# Side-chain replacements in a nanobody against Bsl6731

The target was the Bsl6731 protein from Brevundimonas: MSDALPDRLSVDPDSPFHNAELLARGVGIRFKGEEKTNVEEYCVSEGWVRLAVGNRVDRRGKALTVKLQGPVEPFIKGE

The starting nanobody, numbered sequentially along its chain, was: QVQLQESGGGSVQAGGSLKLSCAASGRSFRHLSIGWFRQAPGQDREFVATINSGGGTIYADSVKGRFTISRDNAKNTGYLQMNSLKPEDTAVYYCAARYSLGSYSPINAAYWGQGTQVTVSS

Modelled complex:
């Protein structure tokens, strides 16, 4: 309940920014004021998100993403 | 850190049914997307079905109308009901899972079970 959301968070378990404990609480992302459903990684201080490109994956099974610049607001979804 | 354990595999004659279970431990199940994949000998692993935390589902075309994915968050368990089974459904079935930032239904996965064998004889 008291944990603040980090500056940067990734759904990729191989990322140093992966945090399963926080992800398990249900994290939503607002980007440029709009809720995004397909975020794979965000960074607030640098102002970007990585969005999944459909359900496509690379050779390693990682989601293909595009990086978009803009204001990022992570939030904990309700239970 | 999410651990997945499949059960319910076995042998059945064509036209029969099986129900697979996937028990999750280590973390809250509530915000996890759960999926099933399968792999027959000599074939690539194939997506079967996924269910997101809000109950939205996607199925591979080859199983639509015959398989039903579901979840019971109170029991930290996902299920795959397989009806009208065909010999072509013979494979090792893997439970798989991931978290999302948002609510879409991904067909990739981050955590995998060890697999359960399903064999359908003609």
């Amino acid at each position: 309940m008291s944990d603040a959301l980090p500056d940067r968070l990734s759904v990729d378990p191989d990322s140093p920014f992966h945090n399963a404990e926080l992800l398990a609480r249900g994290v939503g992302i607002r980007f440029k004021g709009e809720e995004k459903t397909n975020v794979e990684e965000y960074c607030v201080s640098e102002g970007w998100v990585r969005l999944a490109v459909g359900n496509r994956v690379d050779r390693r099974g990682k989601a293909l993403t595009v990086k978009l610049q803009g204001p990022v607001e992570p939030f904990i979804k309700g239970e | 850190q999410v651990q997945l354990q499949e059960s319910g595999g076995g042998s059945v004659q064509a036209g029969g049914s099986l129900k697979l279970s996937c028990a999750a431990s280590g973390r809250s199940f509530r915000h996890l997307s759960i999926g099933w994949f399968r792999q027959a000998p000599g074939q690539d692993r194939e997506f079967v079905a996924t269910i997101n935390s809000g109950g939205g589902t996607i199925y591979a075309d080859s199983v639509k109308g015959r398989f039903t994915i579901s979840r019971d968050n109170a029991k930290n368990t996902g299920y795959l009901q397989m009806n009208s089974l065909k010999p072509e459904d013979t494979a090792v079935y893997y439970c798989a899972a991931r978290y999302s930032l948002g609510s879409y239904s991904p067909i990739n996965a981050a955590y995998w079970g060890q697999g359960t064998q399903v064999t359908v004889s003609s």

Every statement about binding here came from a prediction, with structures and outcomes alike computed rather than measured.

## R30D and G102S

The first candidate combined R30D with G102S, and the verdict was a predicted loss. The binder's R30, in CDR1, had only grazed target E79, whereas G102, in CDR3, had made backbone hydrogen bonds to target V27 and K77. The candidate could not be placed reliably. Serine may have disturbed that close backbone approach, but the two effects were not separable.

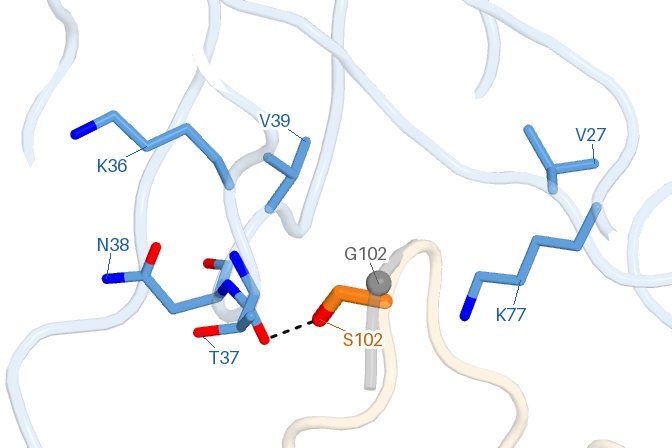
G102S near target V27, T37 and K77, with the old residue gray, the new one orange and the target's residues blue. These views use one predicted model apiece and draw its polar contacts as dashes; a bond that most other predictions lack is treated as absent in the text.

## S105K and Y111M

S105K with Y111M rendered the binder less potent in the prediction. Within CDR3, S105 had brushed target N55, and Y111 had hydrogen-bonded to target H18. No dependable pose emerged. Methionine lacks the tyrosine hydroxyl, which suggested one cost, although the long, charged lysine could also have interfered.

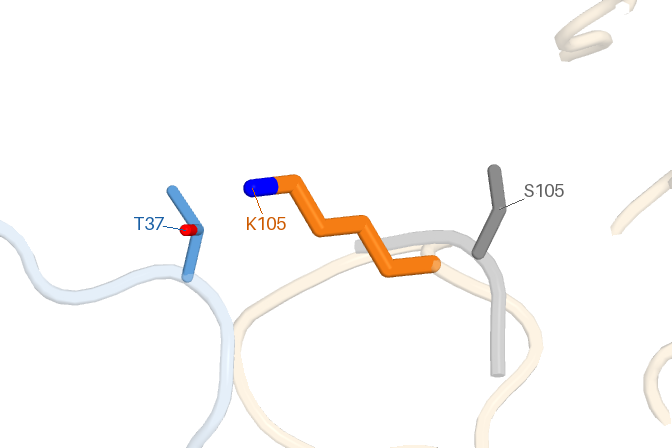
S105K beside target T37.

## S100R and G102R

S100R together with G102R weakened the computed affinity. The binder's S100 had rested lightly against target V11, L23 and V27, and the model found no convincing arrangement for the candidate. Two bulky cations were probably hard to accommodate beside that hydrophobic patch.

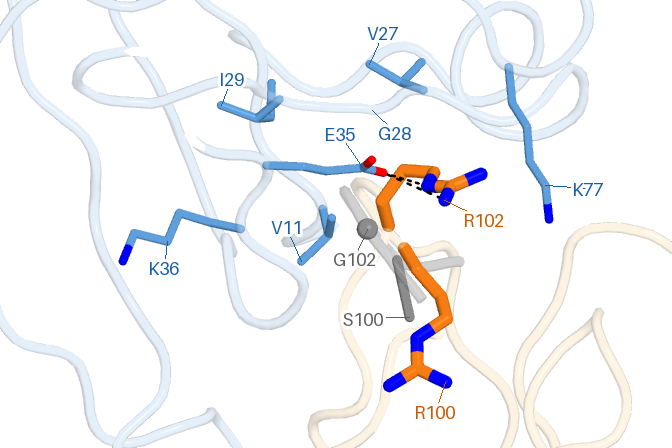
G102R and S100R with target V11, V27, I29 and K77.

## R30I

R30I, assessed alone, came out as a predicted loss. The binder's arginine had made only marginal contact with target E79, and the isoleucine variant had no trustworthy pose. Longer-range charge attraction might have mattered, but the contacts did not explain the result.

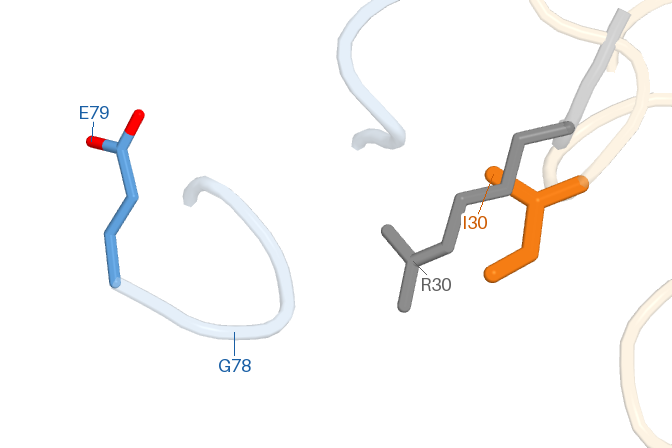
R30I near target G78 and E79.

## P106H

P106H made the nanobody a more potent binder in the model. This CDR3 proline had just reached target N55. Histidine packed against target N55 and A63 and hydrogen-bonded to the backbone of G54 and R56. Its ring offers both a flat packing face and polar nitrogens, which apparently suited the accessible main chain of this target loop. The candidate became the incumbent.

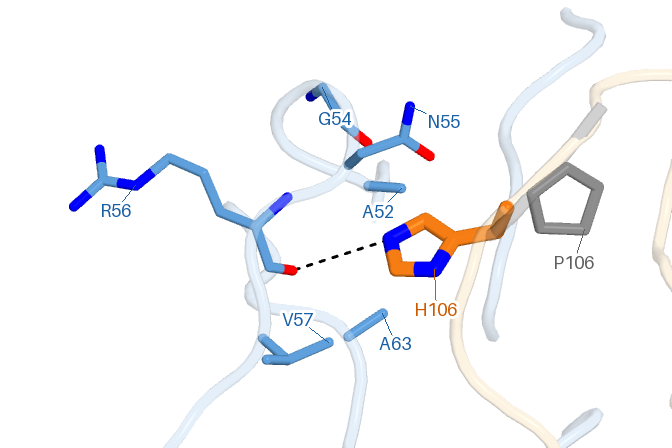
P106H among target G54, N55, R56 and A63.

## H106W and N108V

H106W with N108V sharply weakened the predicted affinity, leaving no reliable pose. The binder's N108 had only skirted target E40, V57 and G61 through A63. Tryptophan probably could not reproduce the hydrogen-bonding geometry of the smaller H106, though valine may have shared the blame.

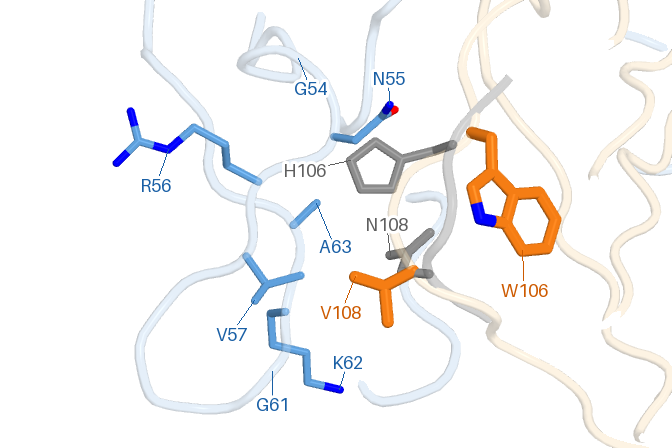
N108V and H106W with target G54, N55, R56, V57 and A63.

## R98S

For R98S, the computed verdict was a large loss. R98, at the start of CDR3, had formed a salt bridge with target E40. Serine has neither the charge nor the reach for that pairing. The candidate's placement was uncertain, but removal of the bridge was the likeliest cause.

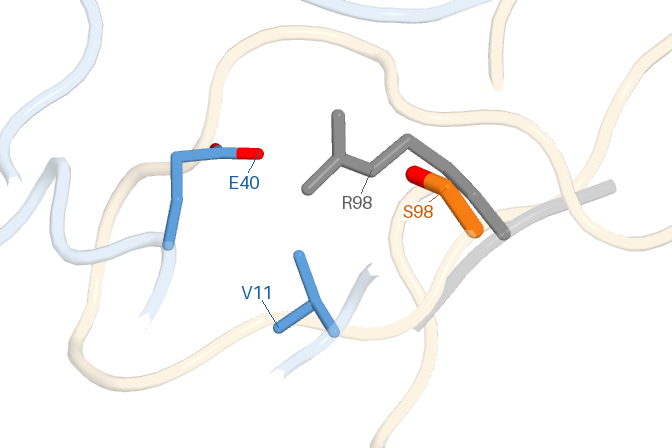
R98S with target V11 and E40.

## N108R

N108R left the binder far less potent by prediction, with no credible bound arrangement. The asparagine had lain close to target E40, V57 and K62 without gripping them. A nearby acid was evidently not enough to favor arginine, which may have been too long or been repelled by target K62.

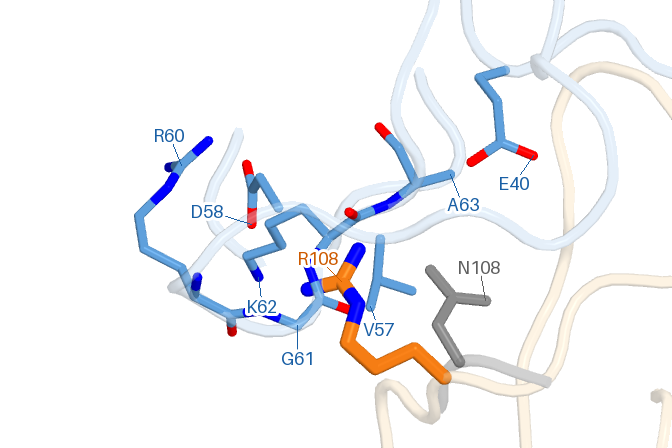
N108R laid onto the earlier design's pose, near target E40, V57 and K62.

## Y104N and N108Y

Y104N plus N108Y lowered the expected affinity. The binder's Y104 had packed against target T37, N38 and A52 and hydrogen-bonded to E40. Asparagine kept only the packing and backbone hydrogen bond with T37. Meanwhile, the new Y108 leaned on target N55 and V57, and binder L101 picked up target I29. Those additions seemingly failed to repay the loss of the ring at 104.

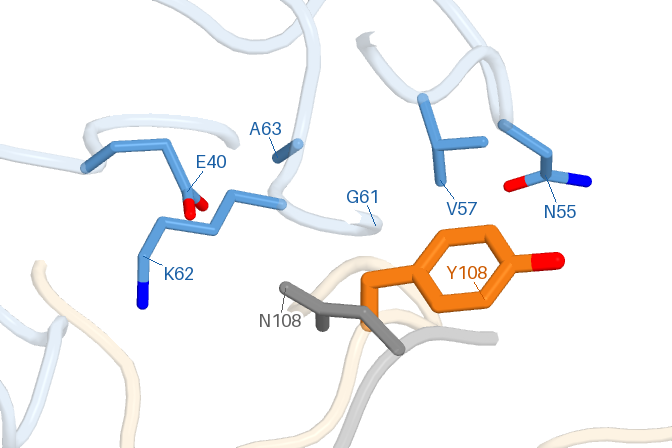
N108Y beside target N55 and V57.

## S28F and S100G

The pairing of S28F and S100G was judged a loss in the model. Both serines had been peripheral, with binder S28 near target A24 and binder S100 near target V11, L23 and V27. Without a settled pose, the contacts offered no explanation, although glycine might have loosened CDR3.

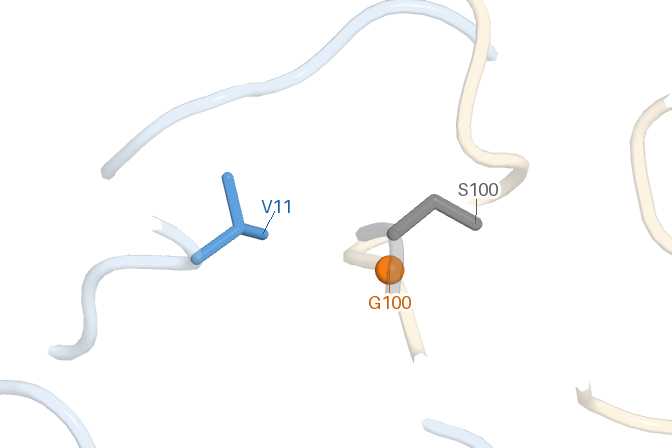
S100G next to target V11.

## Y104Q and I107Y

Y104Q and I107Y rendered the binder much less potent in the calculation. Glutamine removed the ring that had lain against target T37, N38 and A52, while tyrosine enlarged a residue already touching target N55. The complex could not be modelled with confidence, so either lost packing or crowding was plausible.

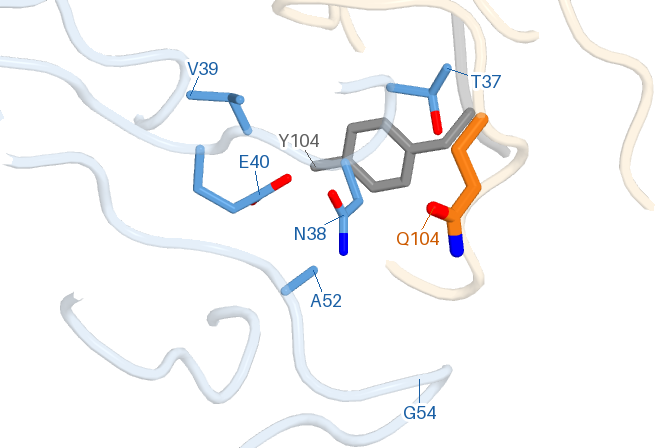
Y104Q with target T37, N38, E40 and A52.

## S100F and G102S

S100F with G102S greatly weakened the expected affinity, and the bound orientation remained in doubt. Phenylalanine put a large ring where binder S100 had only grazed target V11, L23 and V27. Serine added a side chain where binder G102 had bonded through its backbone to target V27 and K77. Either change could have crowded this stretch of CDR3.

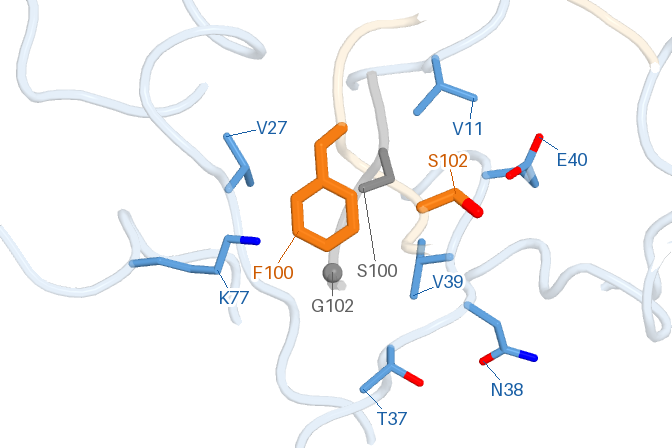
G102S and S100F laid onto the earlier design's pose, near target V11, V27, T37 and K77.

## L101F and A110S

For L101F with A110S, the verdict was a predicted gain. The binder's L101 had occupied a hydrophobic pocket lined by target L9, V11, L23, V27, V39 and Y42. Phenylalanine kept those contacts and added target I29 and E40, while giving up E41. At binder position 110, serine lay against target P13 just as alanine had.

Backbone hydrogen bonds from binder residues 101, 102 and 104 to target V39, K77 and T37, respectively, disappeared. Fuller occupation of the pocket may have outweighed them, though neither replacement was tested alone. Both joined H106 in the incumbent.

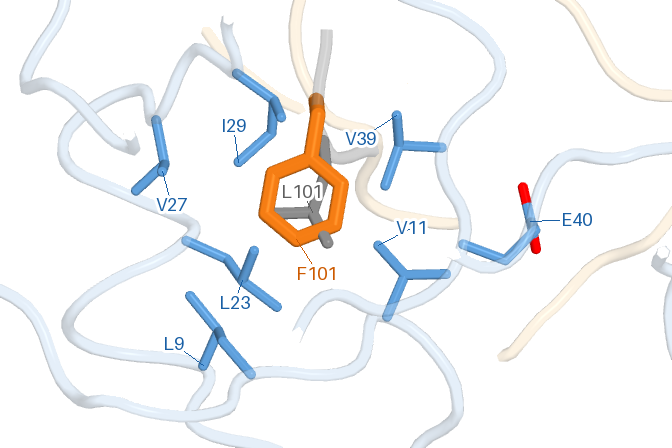
L101F among target L9, V11, L23, V27, I29 and V39.

## I107T and Y111R

I107T with Y111R left the binder far less potent in the prediction. The binder's I107 had held target N55 through packing and a backbone hydrogen bond, and Y111 had bonded to target H18. No clear pose survived. Threonine offers less nonpolar surface and arginine a different hydrogen-bonding geometry, so either could have contributed.

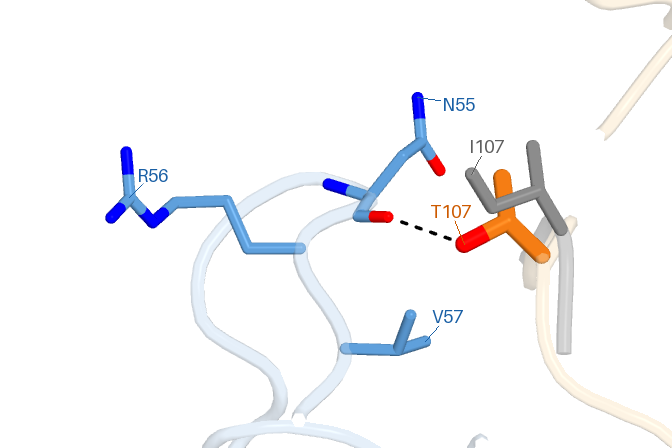
I107T near target N55, R56 and V57.

## N108G

N108G reduced the binder's modelled affinity. Glycine retained faint contact with target V57 and G61 but none with E40, K62 or A63, while binder A109 gained a main-chain hydrogen bond with target G61. Extra loop flexibility may have cost more than that bond returned.

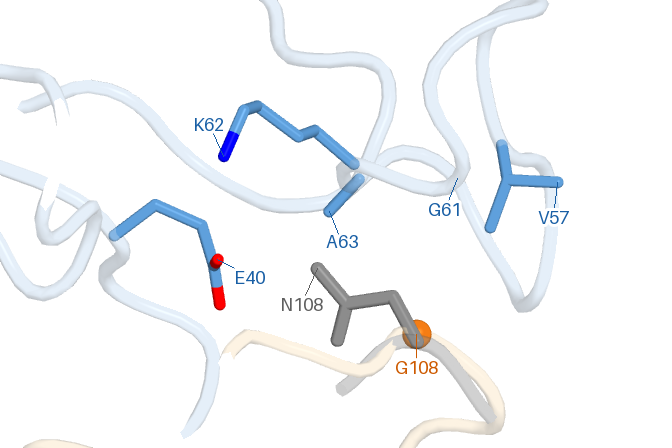
N108G with target E40, V57, G61, K62 and A63.

## R30N and S100G

R30N and S100G drew a verdict of heavy computed loss. In the incumbent, R30 formed a salt bridge with target E79, whereas asparagine found no lasting partner. Binder position 100 still grazed target V11 and V27. Binder R27 and Y99 both left target A20, although I107 gained target V57. The lost charge fitted the earlier R30 results, but glycine could have added to the damage.

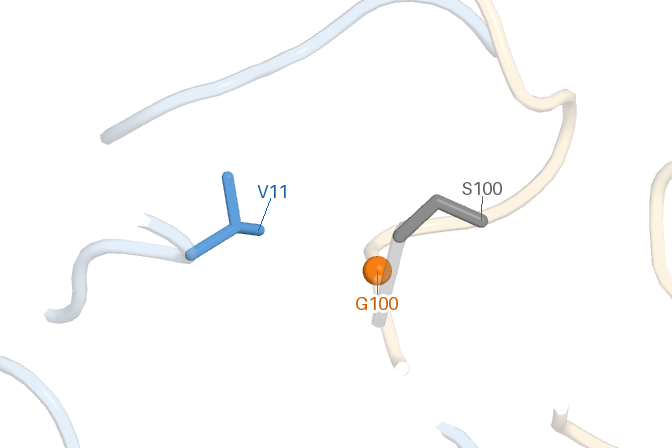
S100G beside target V11.

## H31V and I107P

H31V with I107P rendered the binder more potent in the model. In CDR1, valine kept the contact with target A24 but lost R25 and G26. In CDR3, proline still packed against target N55, without the backbone hydrogen bond. Binder R27 also left target A20 and E21. These shrinking contacts did not explain the gain, though proline may have stiffened the loop in a useful shape. Both replacements entered the incumbent.

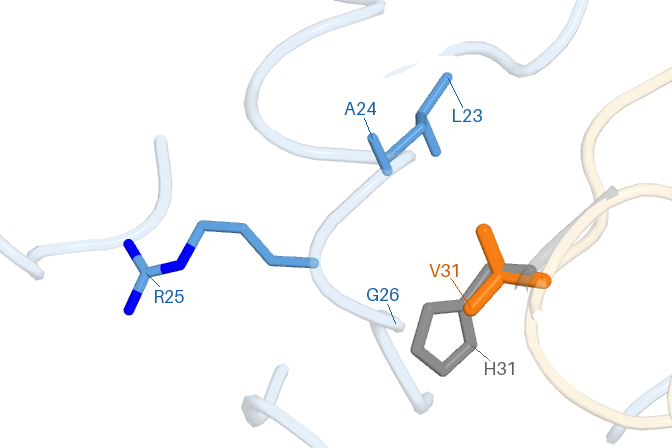
H31V with target A24, R25 and G26.

## S53M and S100V

S53M and S100V weakened the predicted affinity. In CDR2, methionine just reached target K77, where serine had had no stable contact. Valine brushed target V11 and V27 much as S100 had, and binder Y104 gained a hydrogen bond to target E40. Nothing in these contacts accounted for the decline.

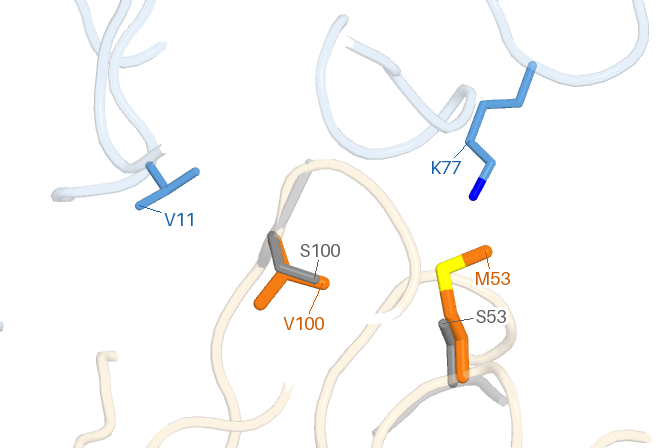
S100V and S53M with target V11 and K77.

## G102D

G102D came out as a severe predicted loss. The incumbent's glycine had only skimmed target V27, T37 and K77. Aspartate packed against target G26 and K77, made a backbone hydrogen bond with V27 and formed a salt bridge with K77, but binder Y104 lost target A52. As serine and arginine here had also accompanied losses, the loop probably depended on glycine's small size or conformational freedom.

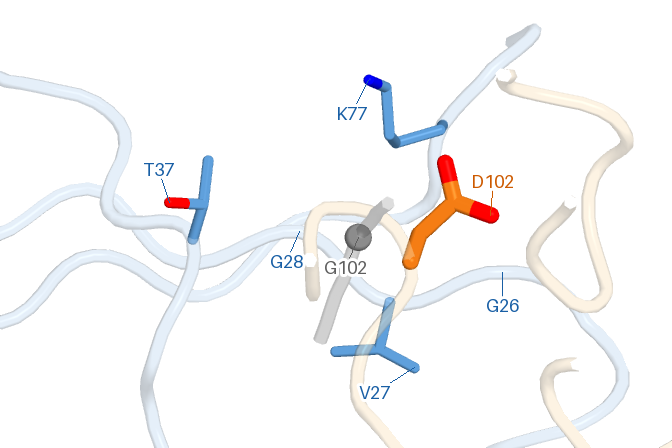
G102D among target G26, V27 and K77.

## The design with H31V, L101F, P106H, I107P and A110S

The best design overall carried these five replacements: QVQLQESGGGSVQAGGSLKLSCAASGRSFRVLSIGWFRQAPGQDREFVATINSGGGTIYADSVKGRFTISRDNAKNTGYLQMNSLKPEDTAVYYCAARYSFGSYSHPNASYWGQGTQVTVSS

It was predicted to bind far better than the starting nanobody, with moderate confidence in the modelled interface.

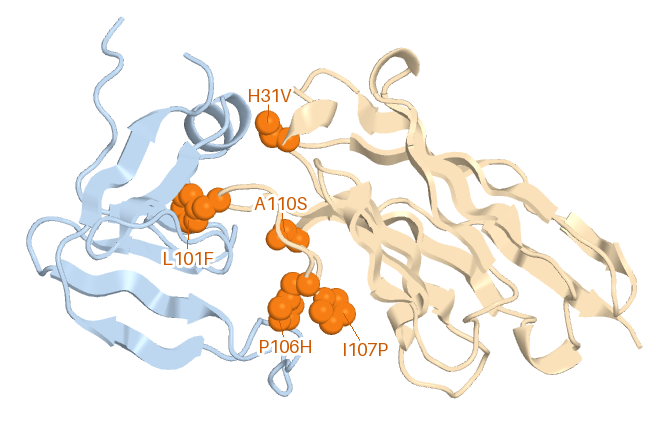
The whole final complex, with the target pale blue, the binder pale orange and side chains that differ from the start as orange spheres.

## What the target wanted from a binder

The predictions favored an interface carried mainly by CDR3. It had a large hydrophobic residue at 101 in the pocket around target V11, V27 and Y42, arginine at 98 opposite target E40, tyrosine at 104 against target T37, N38 and A52, and histidine at 106 bonding to the backbone of target G54 and R56. Around this core, binder Y99 and V31 covered target A24, P107 met target N55, S110 met target P13, and Y111 bonded to target H18.

The predictions also favored keeping the binder's R30, G102 and N108, despite their modest contacts. Replacing binder S100 or Y111 always accompanied a loss, though only in paired replacements. The changes to avoid were removing the arginine at 30 or 98, trading away the ring at 104, and adding a side chain at 102, even one that brought new contacts.